Student: The target is a CoA-binding protein from an Acidimicrobiia bacterium. What is its site like?

Tutor: It combines helices and loops, with both hydrophobic and charged side chains.

Student: Here is the target sequence: MRDLLKDKQTSVAVVGATDSPGKYGGIIYRFLKKKGYVVWAVNPNTETVDGDPAQPHLEDLPSQPDIIDFVVPADVGKVVAEEVIELGWDNVWLQPGAESPDLIDVLRETGISTIHDDCIMVQVNQIPG

And the starting 63-residue minibinder, in which all changes are made: QPTVGEVIEEMLDRAKTDEQEDAVYDYFLNNYPKFPIYMGKKLTDEKYQKIREAVKEIMEALQ

Computed backbone of the complex, before any changes:
């Protein structure tokens, strides 16, 4: 999953993206967009993020994202993970604060590639260019 | 008292070029490598002013 970040055509769905000031999901969304990735906002509570349309659910996205970045509390993340499983999608990245043992176990037992305890921005910032 | 996340947004709003924005991100990611845990942490006035001064100097060097 981390190696996907070396390709700027990589798509990242940011679950919890928002325009609310100082929020992690908004900072991640704008950072990834600035770095040139294809970014999609998933948030049922807002219609736009950084001037782009936001979708209420993963199924509303244009296609399967290469990475699904969870920036929501773990209880919300469990509901979103059920949708990932129903869609048969893969590559879940749980940001710090989005993880719990139960959520990690459910994703991995289903066969979904899962990163946790790691920030996607830190990994991107270590890539030249 | 601003949080870490609010200060990041403030510094990004002051940046006028892509290079200055990159420098803001680099500053926070290098000095706060676990900043997601700290995102909601309120800063003391002393730490806030120190960050503002450091970022201002970095951005002025890129002018």

Tutor: Every structure and outcome we discuss is computed, not measured. Each step is compared with the working design, the best one up to that point.

Student: Binder Lys16, in a loop, has no steady target contact. What's the verdict on K16L?

Tutor: Unfavorable: weaker predicted binding. The variant has no reliable placement on the target, which the contacts don't explain.

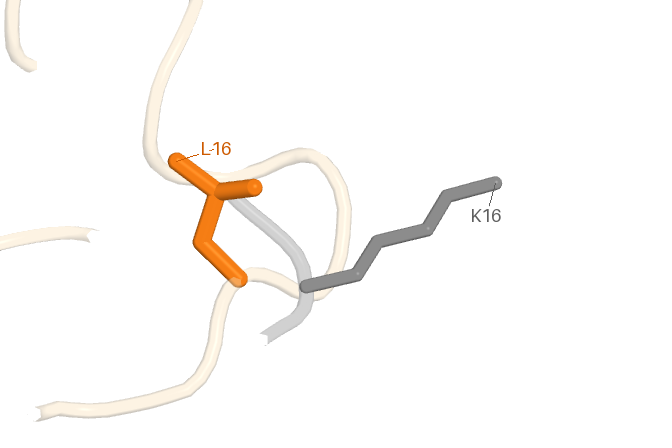
K16L is shown with no target residue nearby; in close-ups, old side chains are gray, new ones orange and target residues blue. Here and below, any dashes link polar atoms that lie close in one sampled model; the text counts only contacts that most of the models share.

Student: Leu29, in binder helix 2, rests against target Phe31, Met121 and Asn125. Explain what L29V does.

Tutor: It impairs predicted binding. Valine meets target Val122 instead, and is probably too short to cover the original patch. A salt bridge also appears between binder Lys34 and target Asp117.

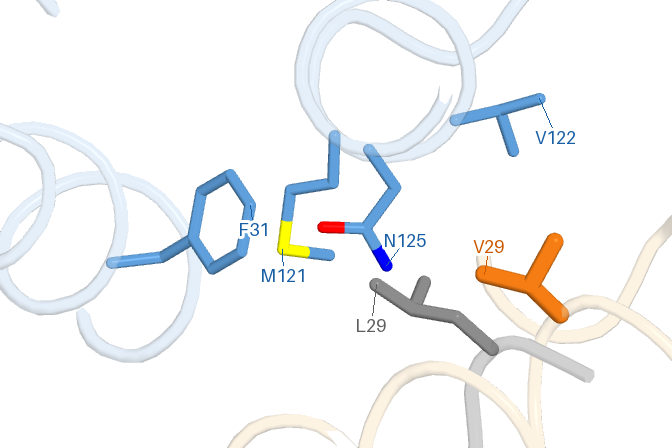
L29V is shown with target Phe31, Met121, Val122 and Asn125.

Student: Ile8, in binder helix 1, leans on target Ile27. Is I8Y deleterious?

Tutor: Yes, it is predicted to be. No convincing complex emerges, perhaps because the bulky, polar-tipped ring fits poorly beside Ile27.

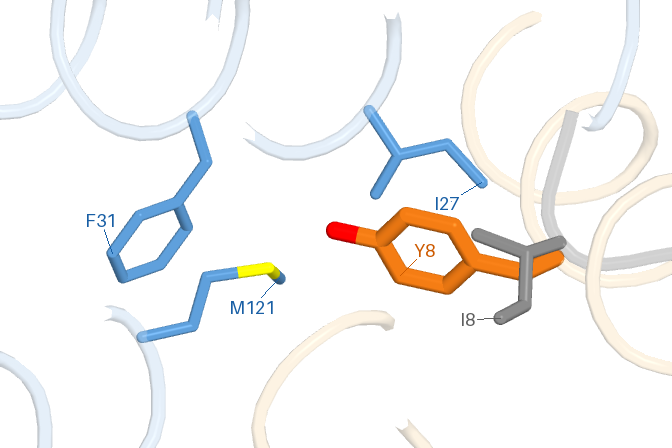
I8Y is shown with target Ile27, Phe31 and Met121.

Student: Binder Phe35, in the loop after helix 2, contacts target Met121. Would F35E bind less well?

Tutor: No, it is predicted to bind far better, and becomes the working design. The binder shifts: Glu35 and Ile8 meet target Tyr24, and binder Lys34 lies against target Pro96 and Asp117. Binder Tyr25 leaves target Met121, and binder Pro36 loosens from target Tyr24 and Pro96. The gain may reflect this repositioning more than the charge.

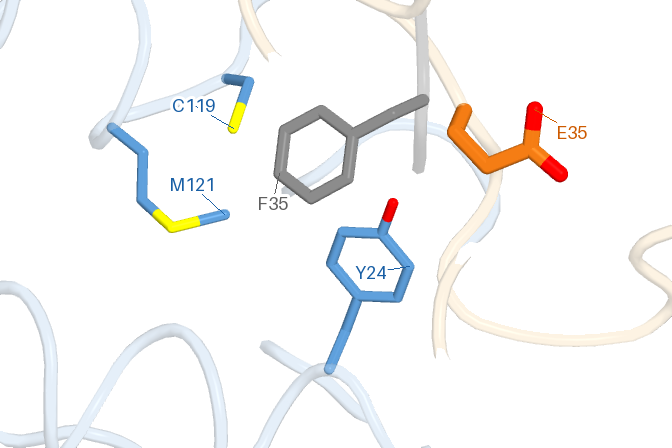
F35E is shown with target Tyr24, Cys119 and Met121.

Student: Binder Ile8 now touches target Tyr24 and Ile27, Asp22 pairs with target Lys34, Leu29 covers target Phe31, Met121, Val122 and Asn125, and Glu35 meets target Tyr24. What's the verdict on I8L/D22F/L29F/E35T?

Tutor: Very unfavorable: much weaker predicted binding, with no dependable placement. Removing a salt bridge or crowding position 29 could contribute, but no single change can be blamed.

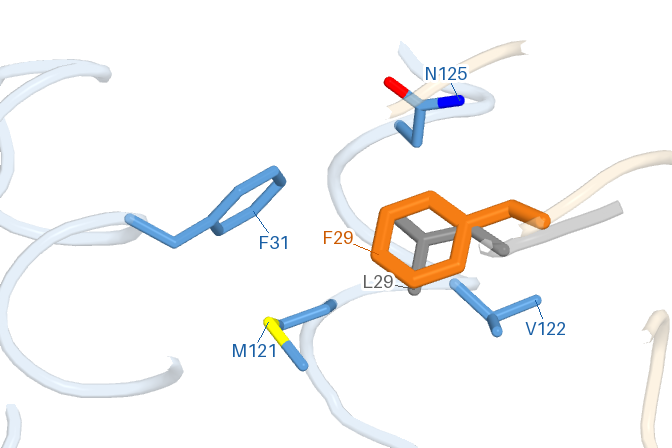
L29F is shown with target Phe31, Met121, Val122 and Asn125.

Student: Binder Asp18 and Asp22 form salt bridges with target Lys34, Tyr25 lies on target Phe31 and Lys34, and Ile8 on target Tyr24 and Ile27. Explain what I8V/D18N/D22E/Y25W does.

Tutor: It greatly impairs modelled binding, leaving the binder's position uncertain. The lost charge and larger ring are plausible causes, though neither is isolated.

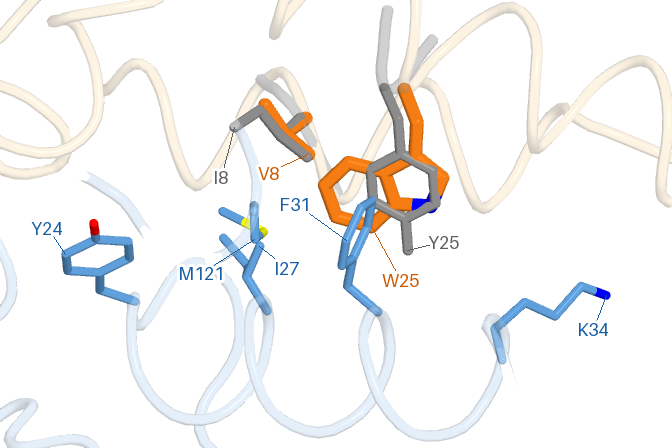
Y25W and I8V are shown with target Tyr24, Ile27, Phe31, Lys34 and Met121.

Student: Binder Asn31 and Met39 lack steady contacts, Glu35 meets target Tyr24, and Pro36 grazes target Tyr24, Pro96 and Gly97. Is N31K/E35F/P36G/M39V deleterious?

Tutor: No, it is predicted to be advantageous, and all four changes carry forward. The restored Phe35 reaches target Tyr24, Ile27 and Met121, Val39 meets target Tyr24, Gly36 stays in faint contact, and Lys31 has no steady partner. Binder Asp22 gains a salt bridge to target Lys35 and Ile37 reaches target Pro96, although some packing is lost, including Leu29 against target Phe31. Glycine may let the loop seat phenylalanine better, but the credit belongs to the group.

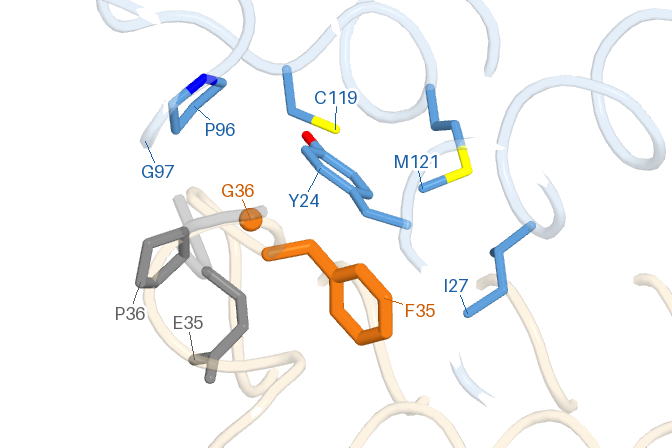
E35F and P36G are shown with target Tyr24, Ile27, Pro96 and Met121.

Student: Glu19, in binder helix 2, has no steady target partner. Would E19A bind less well?

Tutor: No, about as well in the prediction, and it isn't kept. Alanine has no partner either, so this charge seems dispensable.

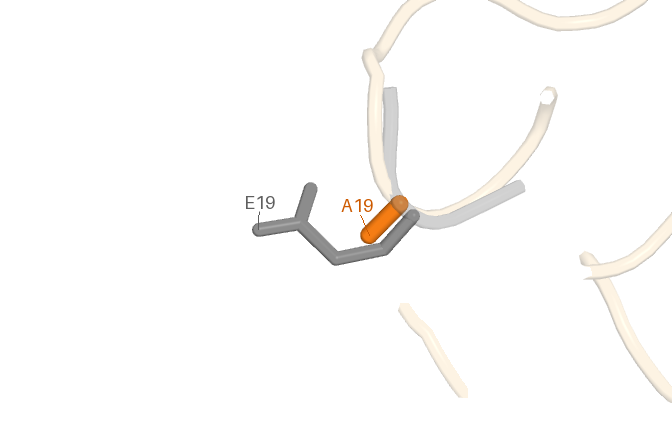
E19A is shown with no target residue nearby.

Student: Binder Thr17 sits in a loop without lasting target contact. What's the verdict on T17S?

Tutor: Indifferent: no real change is predicted, so threonine stays. Serine is chemically similar and likewise off the interface.

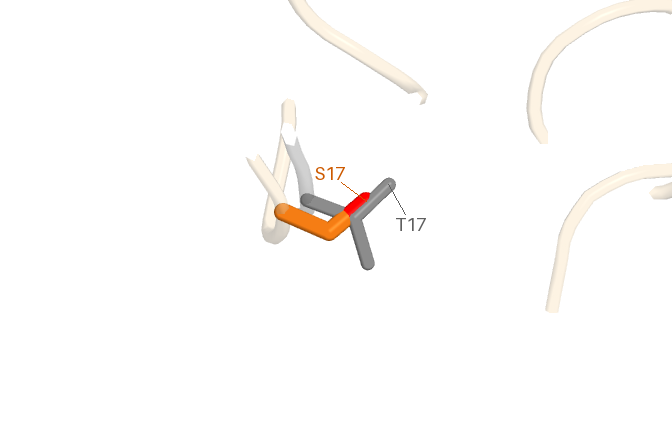
T17S is shown with no target residue nearby.

Student: Binder Gly36 only brushes target Tyr24 and Pro96. Explain what G36S does.

Tutor: It greatly impairs predicted binding. Serine presses against both, and helix 2 gains contacts, but binder Lys34 loses its packing with target Pro96 and Asp117, and Phe35 leaves target Ile27. Even a small side chain here seems to displace its loop neighbors.

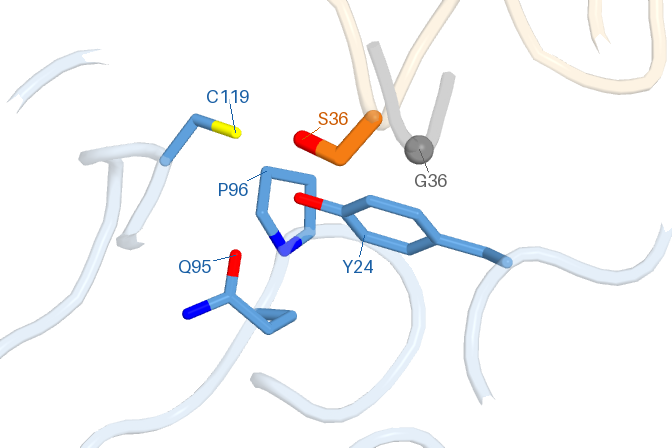
G36S is shown with target Tyr24, Gln95, Pro96 and Cys119.

Student: Binder Gly5 grazes target Gly22 and Ile27, Asp26 hydrogen-bonds to target Asn125, Leu29 contacts target Met121 and Val122, and Gly36 brushes target Tyr24 and Pro96. Is G5A/D26E/L29M/G36P deleterious?

Tutor: Yes, severely, according to the prediction. Ala5, Met29 and Pro36 all pack more closely, but Glu26 lacks the hydrogen bond. As with serine at 36, binder Lys34 leaves target Pro96 and Phe35 leaves target Ile27. Losing that glycine may contribute, though the changes aren't separated.

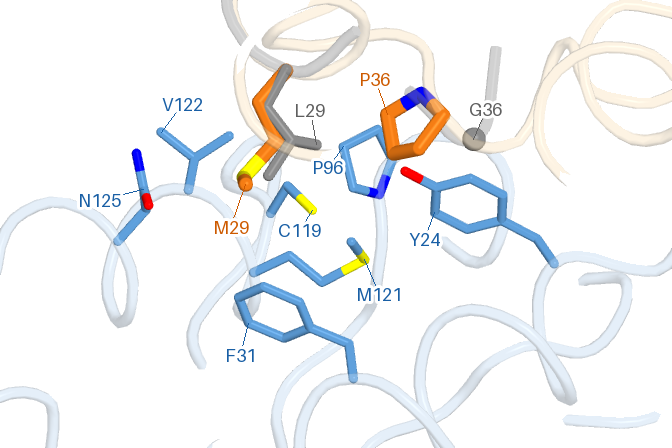
L29M and G36P are shown with target Tyr24, Phe31, Pro96, Cys119 and Met121.

Student: Binder Leu29 still rests on target Met121 and Val122. Would L29R bind less well?

Tutor: Yes, it is expected to bind far less well, and finds no reliable placement. A long, charged side chain probably suits this hydrophobic patch poorly.

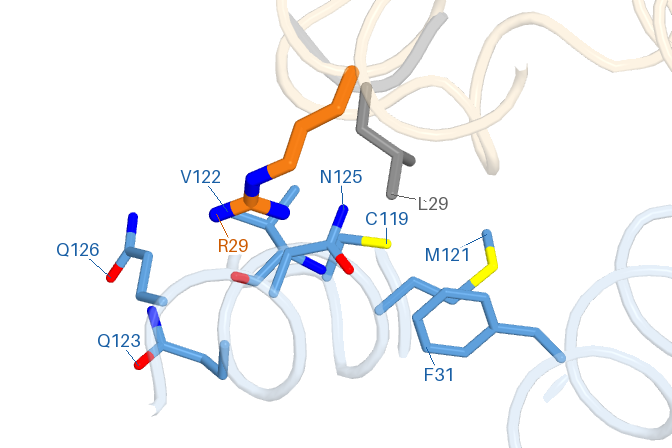
L29R is shown with target Phe31, Met121, Val122 and Asn125.

Student: Ile37, in the binder's loop, touches target Pro96. What's the verdict on I37L?

Tutor: Favorable: stronger predicted binding, and Leu37 joins the working design. Its partner is still Pro96, so the contacts don't explain the gain. Branching farther from the backbone may fit the proline ring better.

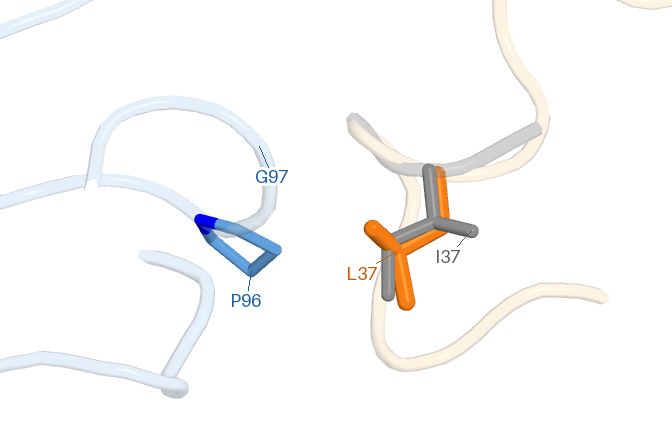
I37L is shown with target Pro96 and Gly97.

Student: Binder Ile8 contacts target Ile27, Gly36 skims target Tyr24 and Pro96, Leu37 meets target Pro96, and Lys56, in helix 3, has no steady partner. Explain what I8M/G36P/L37I/K56E does.

Tutor: It sharply impairs computed binding. Met8 and Ile37 keep the same partners, and Glu56 has none. Pro36 presses on target Tyr24, Pro96 and Cys119, while binder Phe35 loses target Met121. Replacing glycine and undoing Leu37 are likely contributors, given the single changes at those positions.

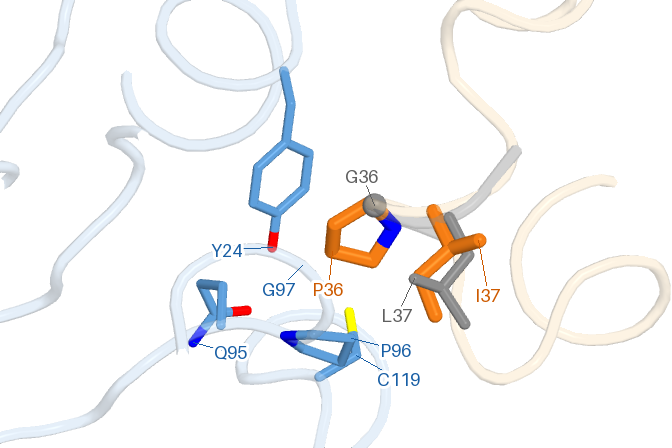
G36P and L37I are shown with target Tyr24, Pro96, Gly97 and Cys119.

Student: Glu6, in binder helix 1, just reaches target Gly22. Is E6T deleterious?

Tutor: No, it is predicted to be neutral, and isn't adopted. Threonine only skims target Pro21 and Gly22, suggesting a peripheral position.

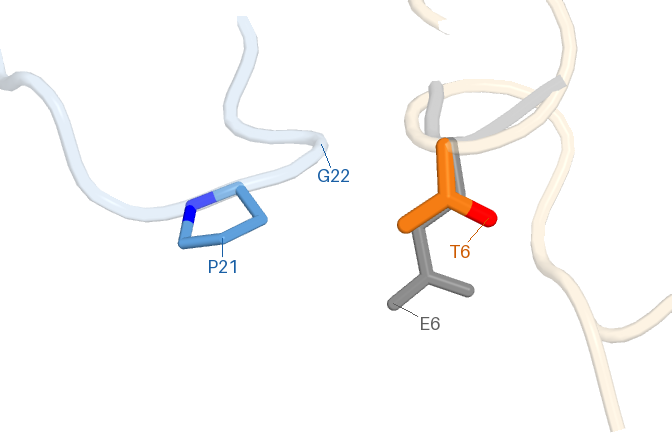
E6T is shown with target Pro21 and Gly22.

Student: Next door, binder Gly5 lightly touches target Gly22 and Ile27. Would G5A bind less well?

Tutor: Yes, less well in the prediction. Alanine settles against target Gly22, and binder Leu29 and Gly36 gain contacts, but Ile8 loses target Ile27 and binder Lys34 loses target Pro96. The added methyl may nudge the binder out of position.

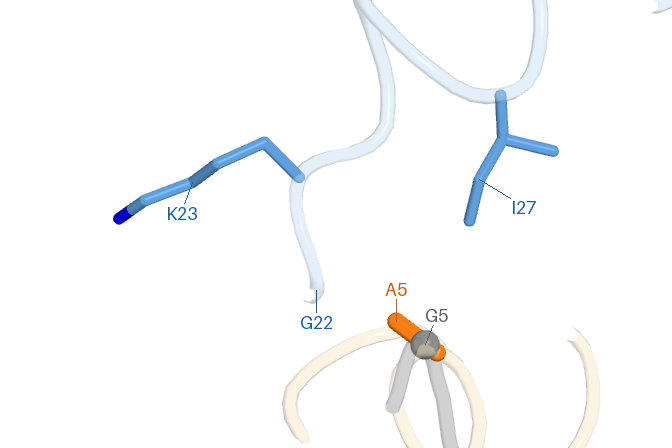
G5A is shown with target Gly22, Lys23 and Ile27.

Student: Tyr25, in binder helix 2, lies against target Phe31 and Lys34. What's the verdict on Y25N?

Tutor: Unfavorable: weaker modelled binding. Asparagine retains only Phe31, and target Lys34 also loses its packing with binder Glu21 and its salt bridge with binder Asp22. The ring probably helps hold that lysine beside the acids.

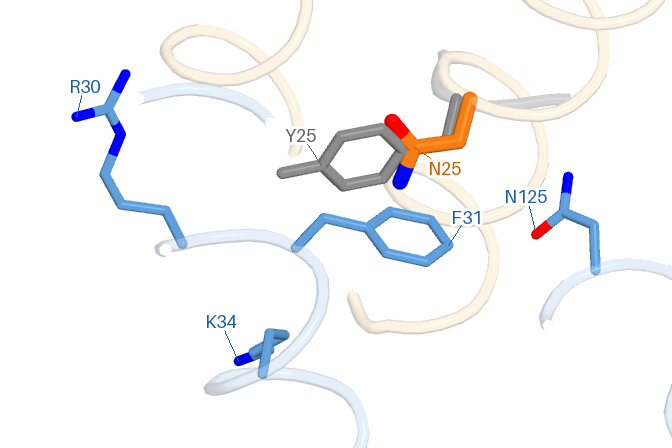
Y25N is shown with target Arg30, Phe31, Lys34 and Asn125.

Student: Glu60, in binder helix 3, makes no steady target contact. Explain what E60K does.

Tutor: It leaves predicted binding essentially unchanged, so glutamate stays. Lysine also lacks a partner, and the reversed charge is probably too remote to matter.

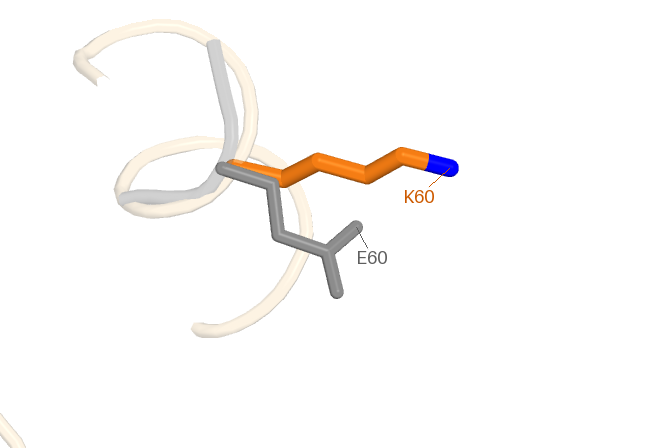
E60K is shown with no target residue nearby.

Student: Which design comes out best overall?

Tutor: The one carrying N31K/P36G/I37L/M39V, with position 35 back to phenylalanine. It is predicted to bind far better than the start, with a confidently modelled interface.

Its sequence is: QPTVGEVIEEMLDRAKTDEQEDAVYDYFLNKYPKFGLYVGKKLTDEKYQKIREAVKEIMEALQ

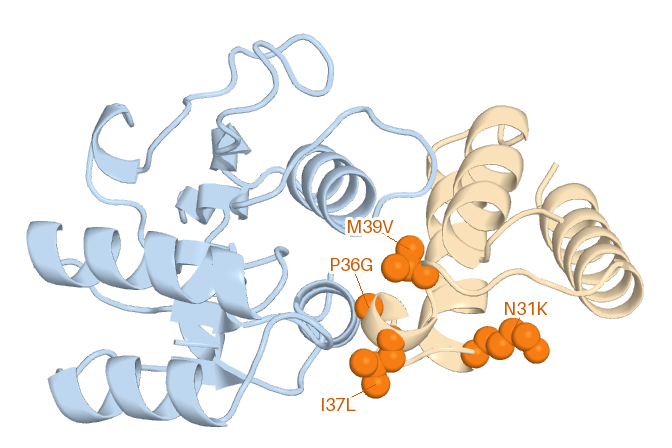
The final complex shows the target in pale blue and the binder in pale orange, with side chains that differ from the start as orange spheres.

Student: So what does this target want from a binder?

Tutor: The predictions favor a hydrophobic center: binder Ile8 on target Ile27, aromatic Tyr25 on target Phe31 and Lys34, and Leu29 on target Met121 and Val122. In the binder's loop, they favor Phe35 against target Tyr24, Ile27 and Met121 when accompanied by Gly36 and Val39, plus Leu37 on target Pro96.

Polar partners surround that center. Binder Glu9 pairs with target Arg30, Glu21 with target Lys34, and Asp22 with target Lys34 and Lys35. Binder Asp26 hydrogen-bonds to target Asn125, and binder Lys34 pairs with target Asp117.

Binder positions 6, 17, 19 and 60 tolerate the changes tried. The predictions argue against tyrosine at 8, asparagine at 25, valine or arginine at 29, and enlarging Gly5 or Gly36, where closer local packing comes with lost contacts elsewhere.